# Reading a minibinder interface on bovine ALKBH7

A tryptophan on a β-strand marks this site on alpha-ketoglutarate-dependent dioxygenase alkB homolog 7 (ALKBH7), a mitochondrial protein from Bos taurus. Variants of an 80-residue minibinder were compared against it. Every structure and binding verdict here came from computation, not experiment.

Target sequence: AVLSRLQDAAVVRPGFLSTAEEETLSRELEPELRRRRYEYDHWDAAIHGFRETEKSRWSEASRAILRRVQAAAFGPGQTLLSSVHVLDLEPQGYIKPHVDSIKFCGSTIAGLSLLSPSVMRLVHTQEPGEWLELLLEPGSLYILRGSARYDFSHEILRDEESFFGERRIPRGRRISVICRSLPEGMGPGEPGQLPPAC

Starting binder: GDVDDDGNVRVVAPRRVIPVAPNFPPVRIGSGAFELLIVADPETREAIIDVVSSAKTEDAARAEAEELIQDAIEFYERQQ

Co-folded model of the target and the binder:
């Protein structure tokens, strides 16, 4: 059945973060993000209206939250990239369809959504009639594994397209905190640095 | 039901409403033959299951839609 094929491949856990945990992460991230300007101008870039940082040092409170993500999304044999990708989309920002680089990202992607809701659309790269849409509310965790990680593009819809079925989901500023597993064959101590994955 | 450009019959199944836990994630899934929407309301603690299915005949489209609804119900009940 279709649901059984997807049950562990594309997962959303609404309310994964408490309000206090959301505030902890937002408060910690805001000084680093505030120093950056939103980028708009690259016509062939996958991400528009955004600013970002790679963060490896976290307060003890935030590390506790990230350990919860690790326990929920990653298996005991998986190693996470040491740097966590933090992406801040302004209300008019969006992410075009892409598949994360297999050279720089392993089999599992897990992200926390903060501040405002958004719609993630996944479309099968070989069969465009096969698709999945996930509603990412603030405080939610999403997880992409297996087919969802490798065989589907994923995107964050721009405000003009931001609907979940017939329900309008207005875009606001959204911060995502994205943990990724280490690619197979990459040893400890190799750079976790990623070029912008679409 | 409607007939599409490929001669398939399109059926909109009667809406199903089931009780759910308050944090059930909403999801929309589609393929060439169907669309499935599951949306939960945390205040009412109910989920709406909507299915649209297409097949060569109306009977086949209805059968597929009912199977998808039952799969969704079974899947969701295991989550609770």

The binder's fourth strand initially paired with the target's backbone at Trp131 and Glu133, close to target Phe164. Its fifth strand and its helix also reached the target's N-terminal helix, around Val2, Leu3 and Gln7.

Each candidate was made from the parent, meaning the best design so far, and compared with it. Changed residues always belong to the binder, and changes were carried forward only where stated.

## Candidate 1

Leu36, which touched target Leu3 from the fifth strand, was changed to Met. Predicted affinity held steady. Methionine reached the same leucine, apparently an equivalent hydrophobic contact.

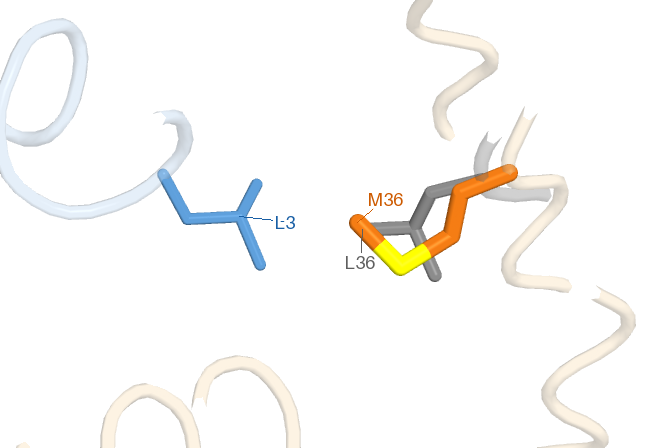
Leu36 to Met beside target Leu3, with the old side chain gray, the new one orange and the target blue. In every panel, a dashed line is a polar contact in that particular model; a bond that most other predictions lack is treated as absent in the text.

## Candidate 2

Ser31 to Val altered a fourth-strand residue that grazed target Gly129 and Glu130. The candidate underperformed in silico. Valine met target Val2, while binder Ile29 lost target Leu132, so the branched side chain may have disturbed neighboring packing.

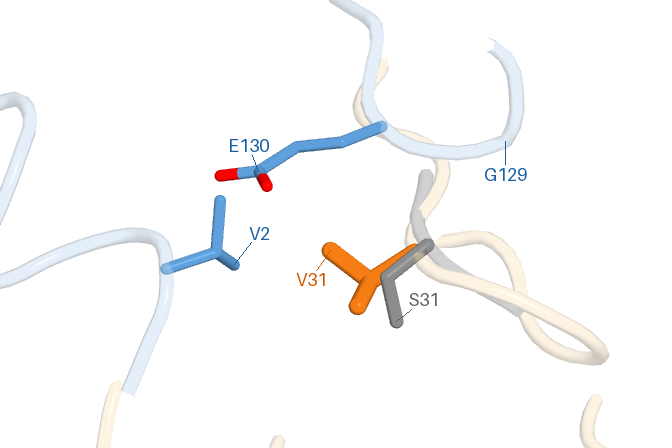
Ser31 to Val, with target Val2, Gly129 and Glu130.

## Candidate 3

Leu36 to Ile revisited the contact with target Leu3. The prediction was essentially unchanged. The contact persisted, suggesting that this position accepted several similarly sized hydrophobic shapes.

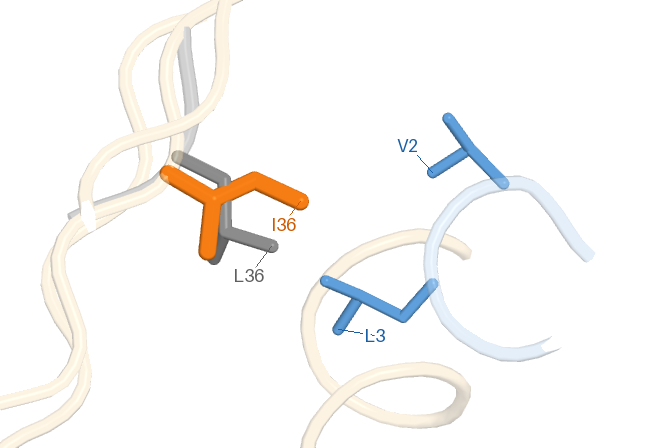
Leu36 to Ile near target Val2 and Leu3.

## Candidate 4

Pro26, lying against target Leu135 and Phe164 in the fourth strand, became Ser. Predicted affinity rose sharply, and this became the parent. Serine kept the same partners, so new contacts did not explain the gain. Proline restricts the backbone and lacks an amide hydrogen, and removing it may have eased strand pairing.

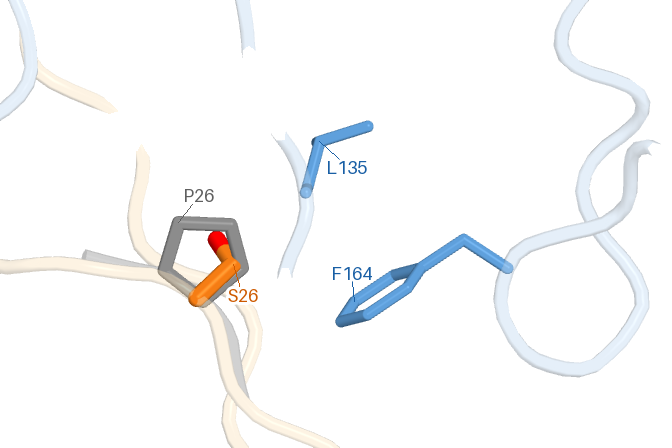
Pro26 to Ser beside target Leu135 and Phe164.

## Candidate 5

Pro25 to Phe, Ser26 to Tyr and Asp71 to Trp came together. The loop proline had touched target Val12 and Pro14, the serine target Leu135 and Phe164, and the helix aspartate target Ala1. This candidate underperformed heavily in silico. Tyr26 gained a backbone hydrogen bond to target Leu135, and Trp71 met target Leu3, but binder Leu36 and Phe75 lost that leucine. The added rings may have crowded the interface.

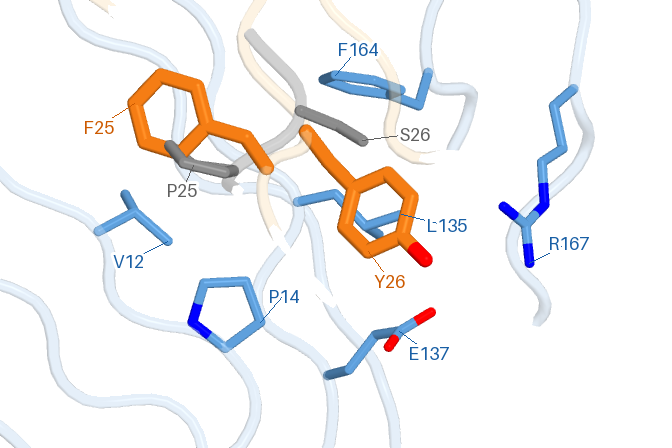
Ser26 to Tyr and Pro25 to Phe, with target Val12, Pro14, Leu135 and Phe164.

## Candidate 6

Val3 to Asp, at a first-strand position without steady target contact, accompanied Ile29 to Leu and Asp71 to Glu. Ile29 had touched target Val2, Leu3 and Leu6, and Asp71 target Ala1. Predicted affinity stayed level. Leu29 traded target Val2 for Leu132, Glu71 hydrogen-bonded to target Val2's backbone, and binder Leu36 lost target Leu3. Gains and losses may have cancelled.

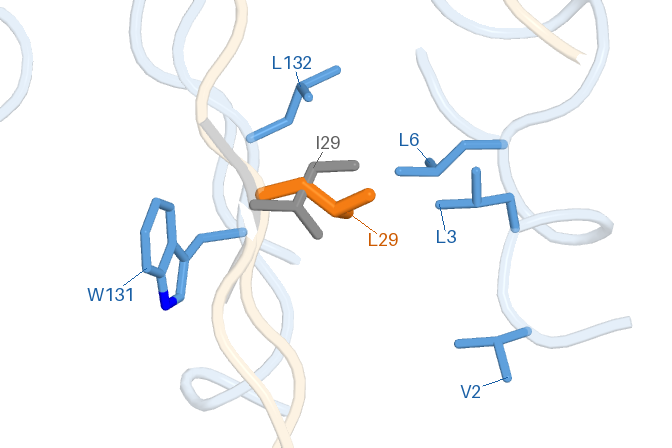
Ile29 to Leu among target Val2, Leu3, Leu6 and Leu132.

## Candidate 7

Gly32 to His, Glu35 to Leu and Arg78 to His were combined. The loop glycine had skimmed target Gly129, the glutamate rested against target Trp131, and the helix arginine brushed target Ser4 and Gln7. Predicted affinity fell steeply. The binder could not be placed reliably, leaving no trustworthy contacts to interpret.

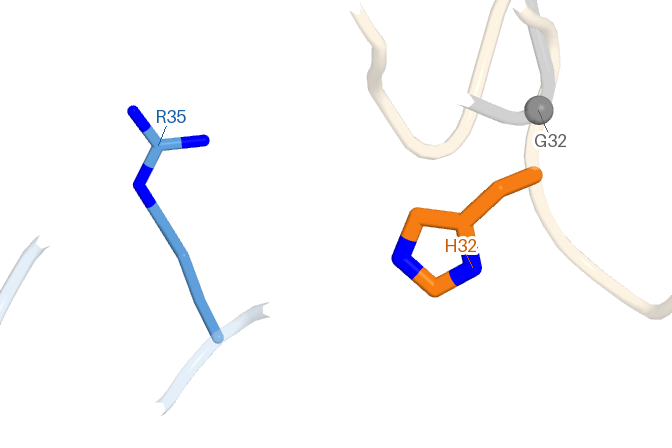
Gly32 to His near target Arg35, with the old binder laid onto the new pose.

## Candidate 8

The changes were Ser26 to Asp, Ser31 to Arg and Phe75 to Tyr. On the target, Ser26 had contacted Leu135 and Phe164, Ser31 had grazed Gly129 and Glu130, and helix residue Phe75 had covered Leu3 and Gln7. In silico, the combination underperformed by a wide margin. Asp26 formed a salt bridge with target Arg167, Arg31 met target Glu130, and Tyr75 left target Leu3 for more polar neighbors. Lost hydrophobic cover may have outweighed the new polar contacts.

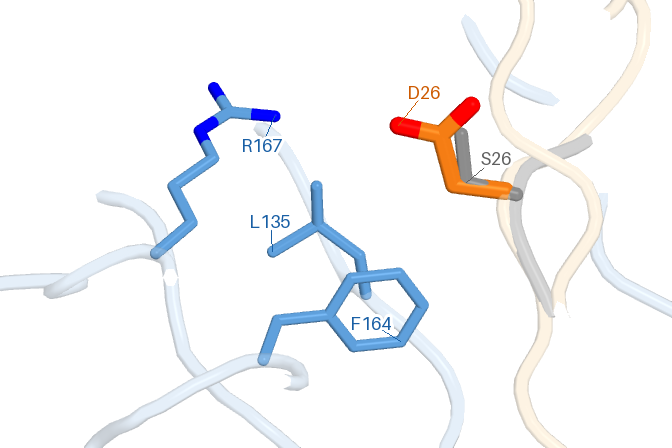
Ser26 to Asp, with target Leu135, Phe164 and Arg167.

## Candidate 9

Phe24 to Tyr altered a loop residue glancing off target Pro14, while Gly30 to Met altered the backbone partner of target Trp131. Predicted affinity fell. Met30 kept the hydrogen bond and leaned on the tryptophan, but binder Glu35 lost that ring and Ile29 lost target Leu3. Methionine possibly displaced existing packing.

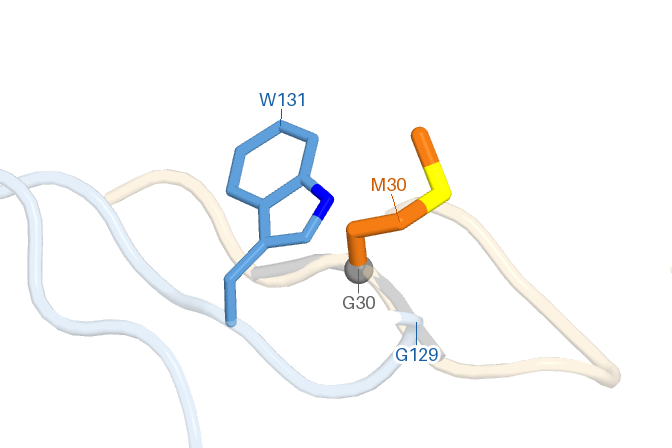
Gly30 to Met beside target Gly129 and Trp131.

## Candidate 10

Val27 to Leu, Ile29 to Leu and Gly32 to Pro spanned the fourth strand and following loop. Val27 had touched target Leu134, Ile29 target Val2, Leu3 and Leu6, and Gly32, faintly, target Gly129. The candidate slightly outperformed the parent in silico, and all three changes were kept. Both leucines reached target Leu132, Leu27 took over target Leu3, and Pro32 settled against target Gly129. Better hydrophobic filling or a stiffer loop could account for the small gain.

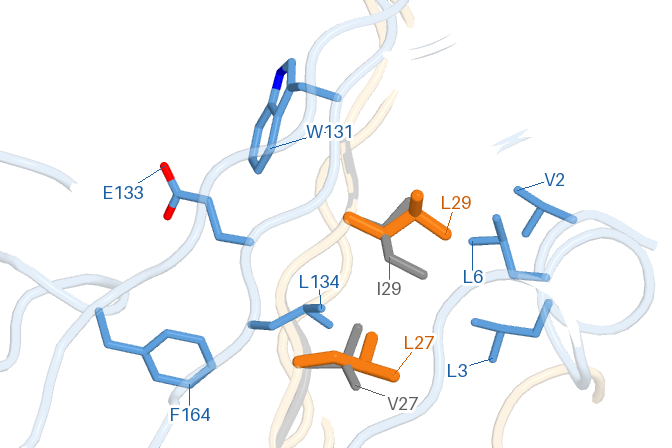
Ile29 to Leu and Val27 to Leu, with target Val2, Leu3, Leu6 and Leu134.

## Candidate 11

Pro25 to Trp joined Arg28 to Ile and Gly30 to Ser. Pro25 had contacted target Val12 and Pro14. Arg28 had lain against target Trp131 and Phe164 and formed a salt bridge with Glu133, while Gly30 paired with target Trp131. Predicted affinity dropped. Trp25 spread onto target Val11 and Leu134, and the strand's backbone bonds survived, but the salt bridge disappeared, a plausible part of the cost.

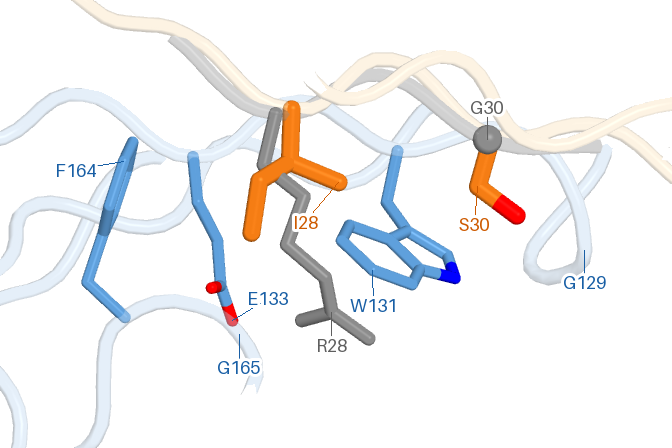
Arg28 to Ile and Gly30 to Ser, with target Trp131, Glu133 and Phe164.

## Candidate 12

Ala60 to Glu and Asp71 to Glu both lay in the helix. Ala60 had no lasting target contact, while Asp71 in this parent touched target Ala1 and hydrogen-bonded to the backbone of target Val2 and Leu3. The candidate roughly tied in silico. Glu71 preserved those bonds, suggesting that either carboxylate could cap the free amide groups at the start of the target's helix.

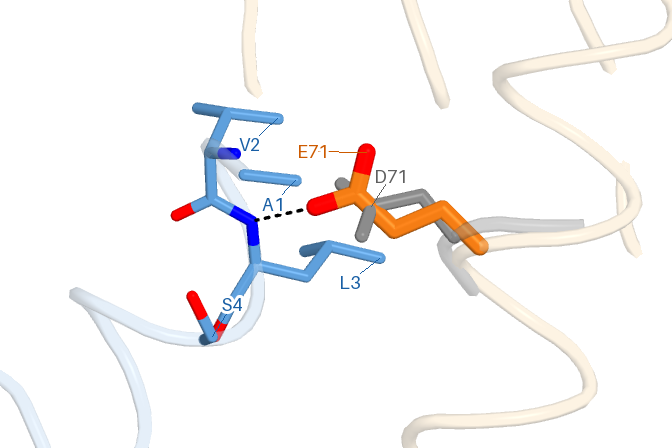
Asp71 to Glu beside target Ala1, Val2, Leu3 and Ser4.

## Candidate 13

Pro25, next to target Val12 and Pro14, became Ser, and Asp71, capping the target's helix, became Phe. The pair underperformed in silico. Ser25 hydrogen-bonded to target Val12, while Phe71 touched target Leu3 and Gln7 but could not supply the cap. That loss may have contributed, as may binder Leu29's separation from target Val2 and Leu6.

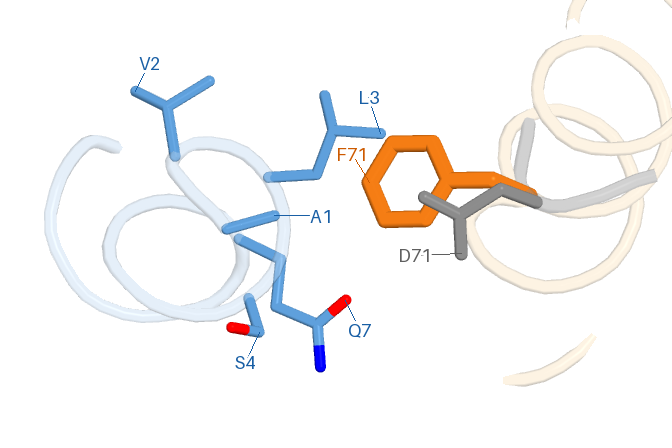
Asp71 to Phe, with target Ala1, Val2, Leu3 and Gln7.

## Candidate 14

Pro25 to Trp, beside target Val12 and Pro14, was paired with Arg28 to Lys, at the salt bridge to target Glu133. Predicted affinity fell. Trp25 made broad contact, but Lys28 formed no bridge despite its charge, and binder Ser26 lost target Leu135. Lysine's shorter reach or tryptophan's bulk could have been responsible.

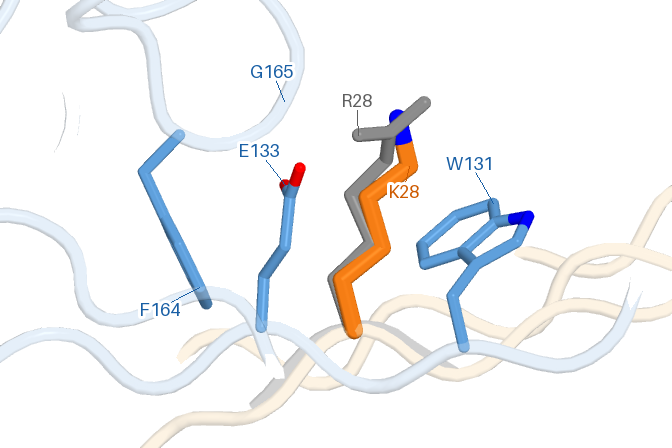
Arg28 to Lys among target Trp131, Glu133 and Phe164.

## Candidate 15

Pro32, resting against target Gly129, was changed to Asn. Predicted affinity hardly moved. Asparagine only brushed the glycine, which suggested that this loop contact mattered little.

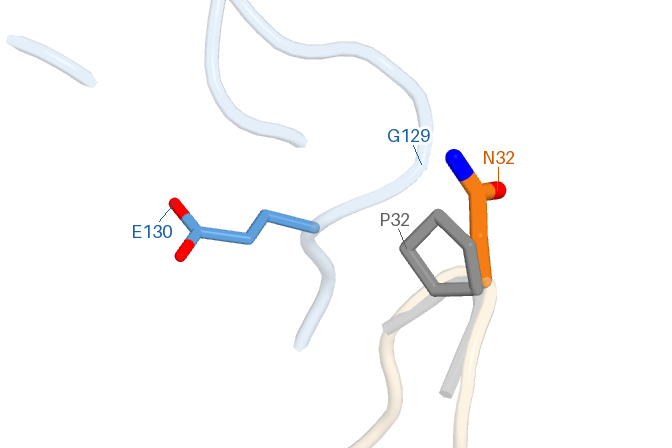
Pro32 to Asn near target Gly129 and Glu130.

## Candidate 16

Arg28 to His and Glu35 to Trp replaced neighbors of target Trp131, the arginine also being target Glu133's salt-bridge partner. The candidate underperformed severely in silico. No dependable bound arrangement emerged, so a lost charge pair or crowding around the tryptophan remained conjecture.

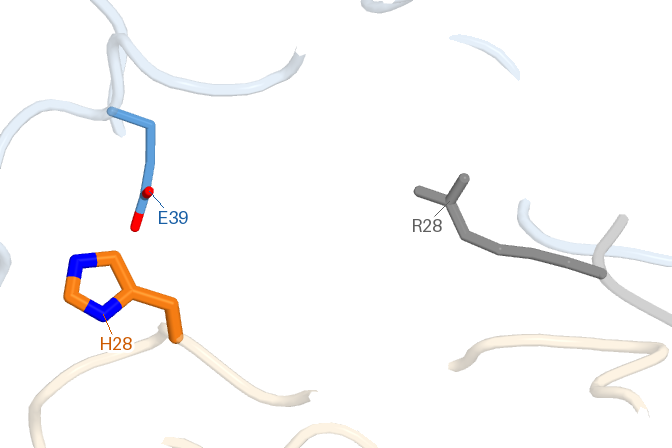
Arg28 to His near target Glu39, with the old binder laid onto the new pose.

## Candidate 17

Phe24, in marginal contact with target Pro14, became Ala, and Phe34, touching target Val2 from the fifth strand, became Tyr. Predicted affinity rose, and both changes passed into the parent. Ala24 remained peripheral and Tyr34 only grazed target Val2, so the contacts did not explain the gain. Reducing exposed hydrophobic surface may have helped.

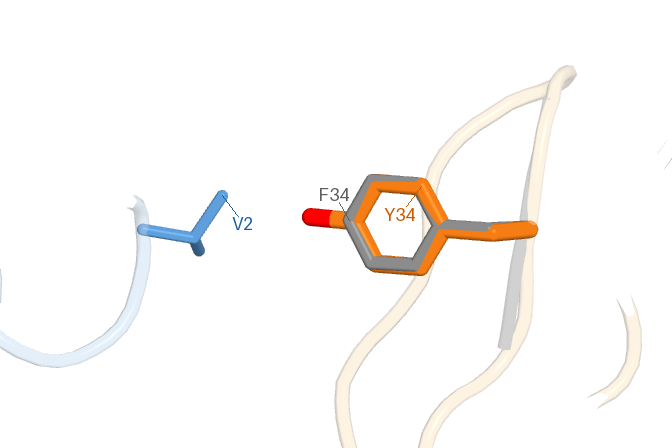
Phe34 to Tyr beside target Val2.

## Candidate 18

Ala24 to Met lengthened the loop side chain that skimmed target Pro14. The candidate about matched its parent in silico. Methionine stayed at the fringe too, and contacts gained by nearby residues apparently added little.

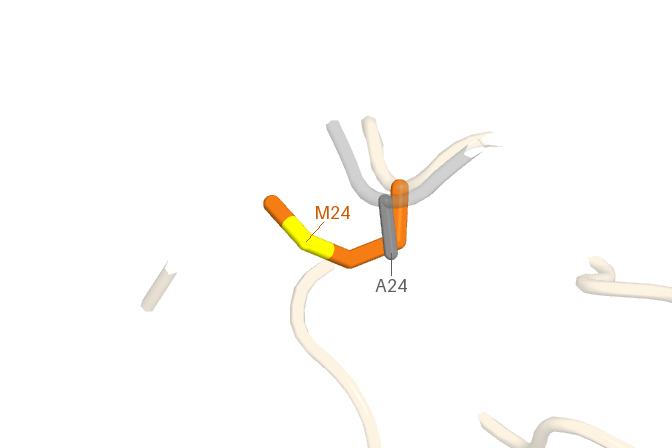
Ala24 to Met, with no target residue close enough to be drawn.

## The best design and what the target favors

Candidate 17 was best overall and far outperformed the start in silico. It carried Phe24 to Ala, Pro26 to Ser, Val27 to Leu, Ile29 to Leu, Gly32 to Pro and Phe34 to Tyr, and its interface was predicted with confidence.

Final binder: GDVDDDGNVRVVAPRRVIPVAPNAPSLRLGSPAYELLIVADPETREAIIDVVSSAKTEDAARAEAEELIQDAIEFYERQQ

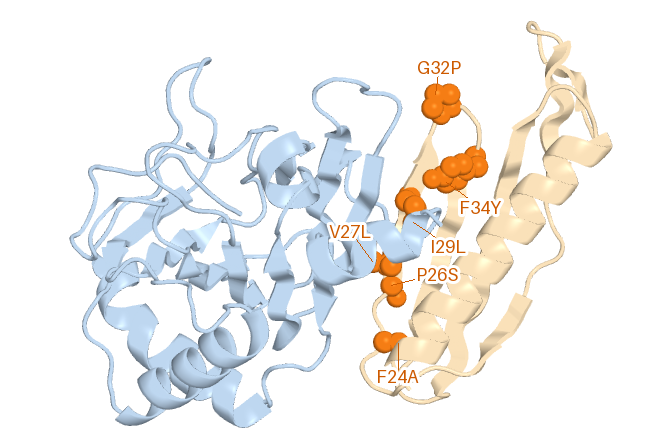
The final complex, with the target pale blue, the binder pale orange and side chains that differ from the start as orange spheres.

The predictions favor a binder strand that pairs with target Trp131 and Glu133. Serine in place of proline at binder position 26 gave the clearest isolated gain. Arginine at 28 supplied both aromatic contact and the salt bridge, while glycine at 30 seemed to leave room for binder Glu35 against the tryptophan.

Around the target's N-terminal helix, the predictions favor hydrophobic side chains at binder positions 27, 29, 36 and 75, with Asp or Glu at 71 as a cap. Positions 24, 32 and 36 tolerated some variety.

They argue against proline at 26 and valine at 31. More tentatively, because these changes came in groups, they disfavor replacing Pro25, Arg28, Gly30, Glu35 or Phe75, putting Tyr or Asp at 26, and placing an aromatic ring at 71. Extra contacts alone were a poor guide to predicted affinity.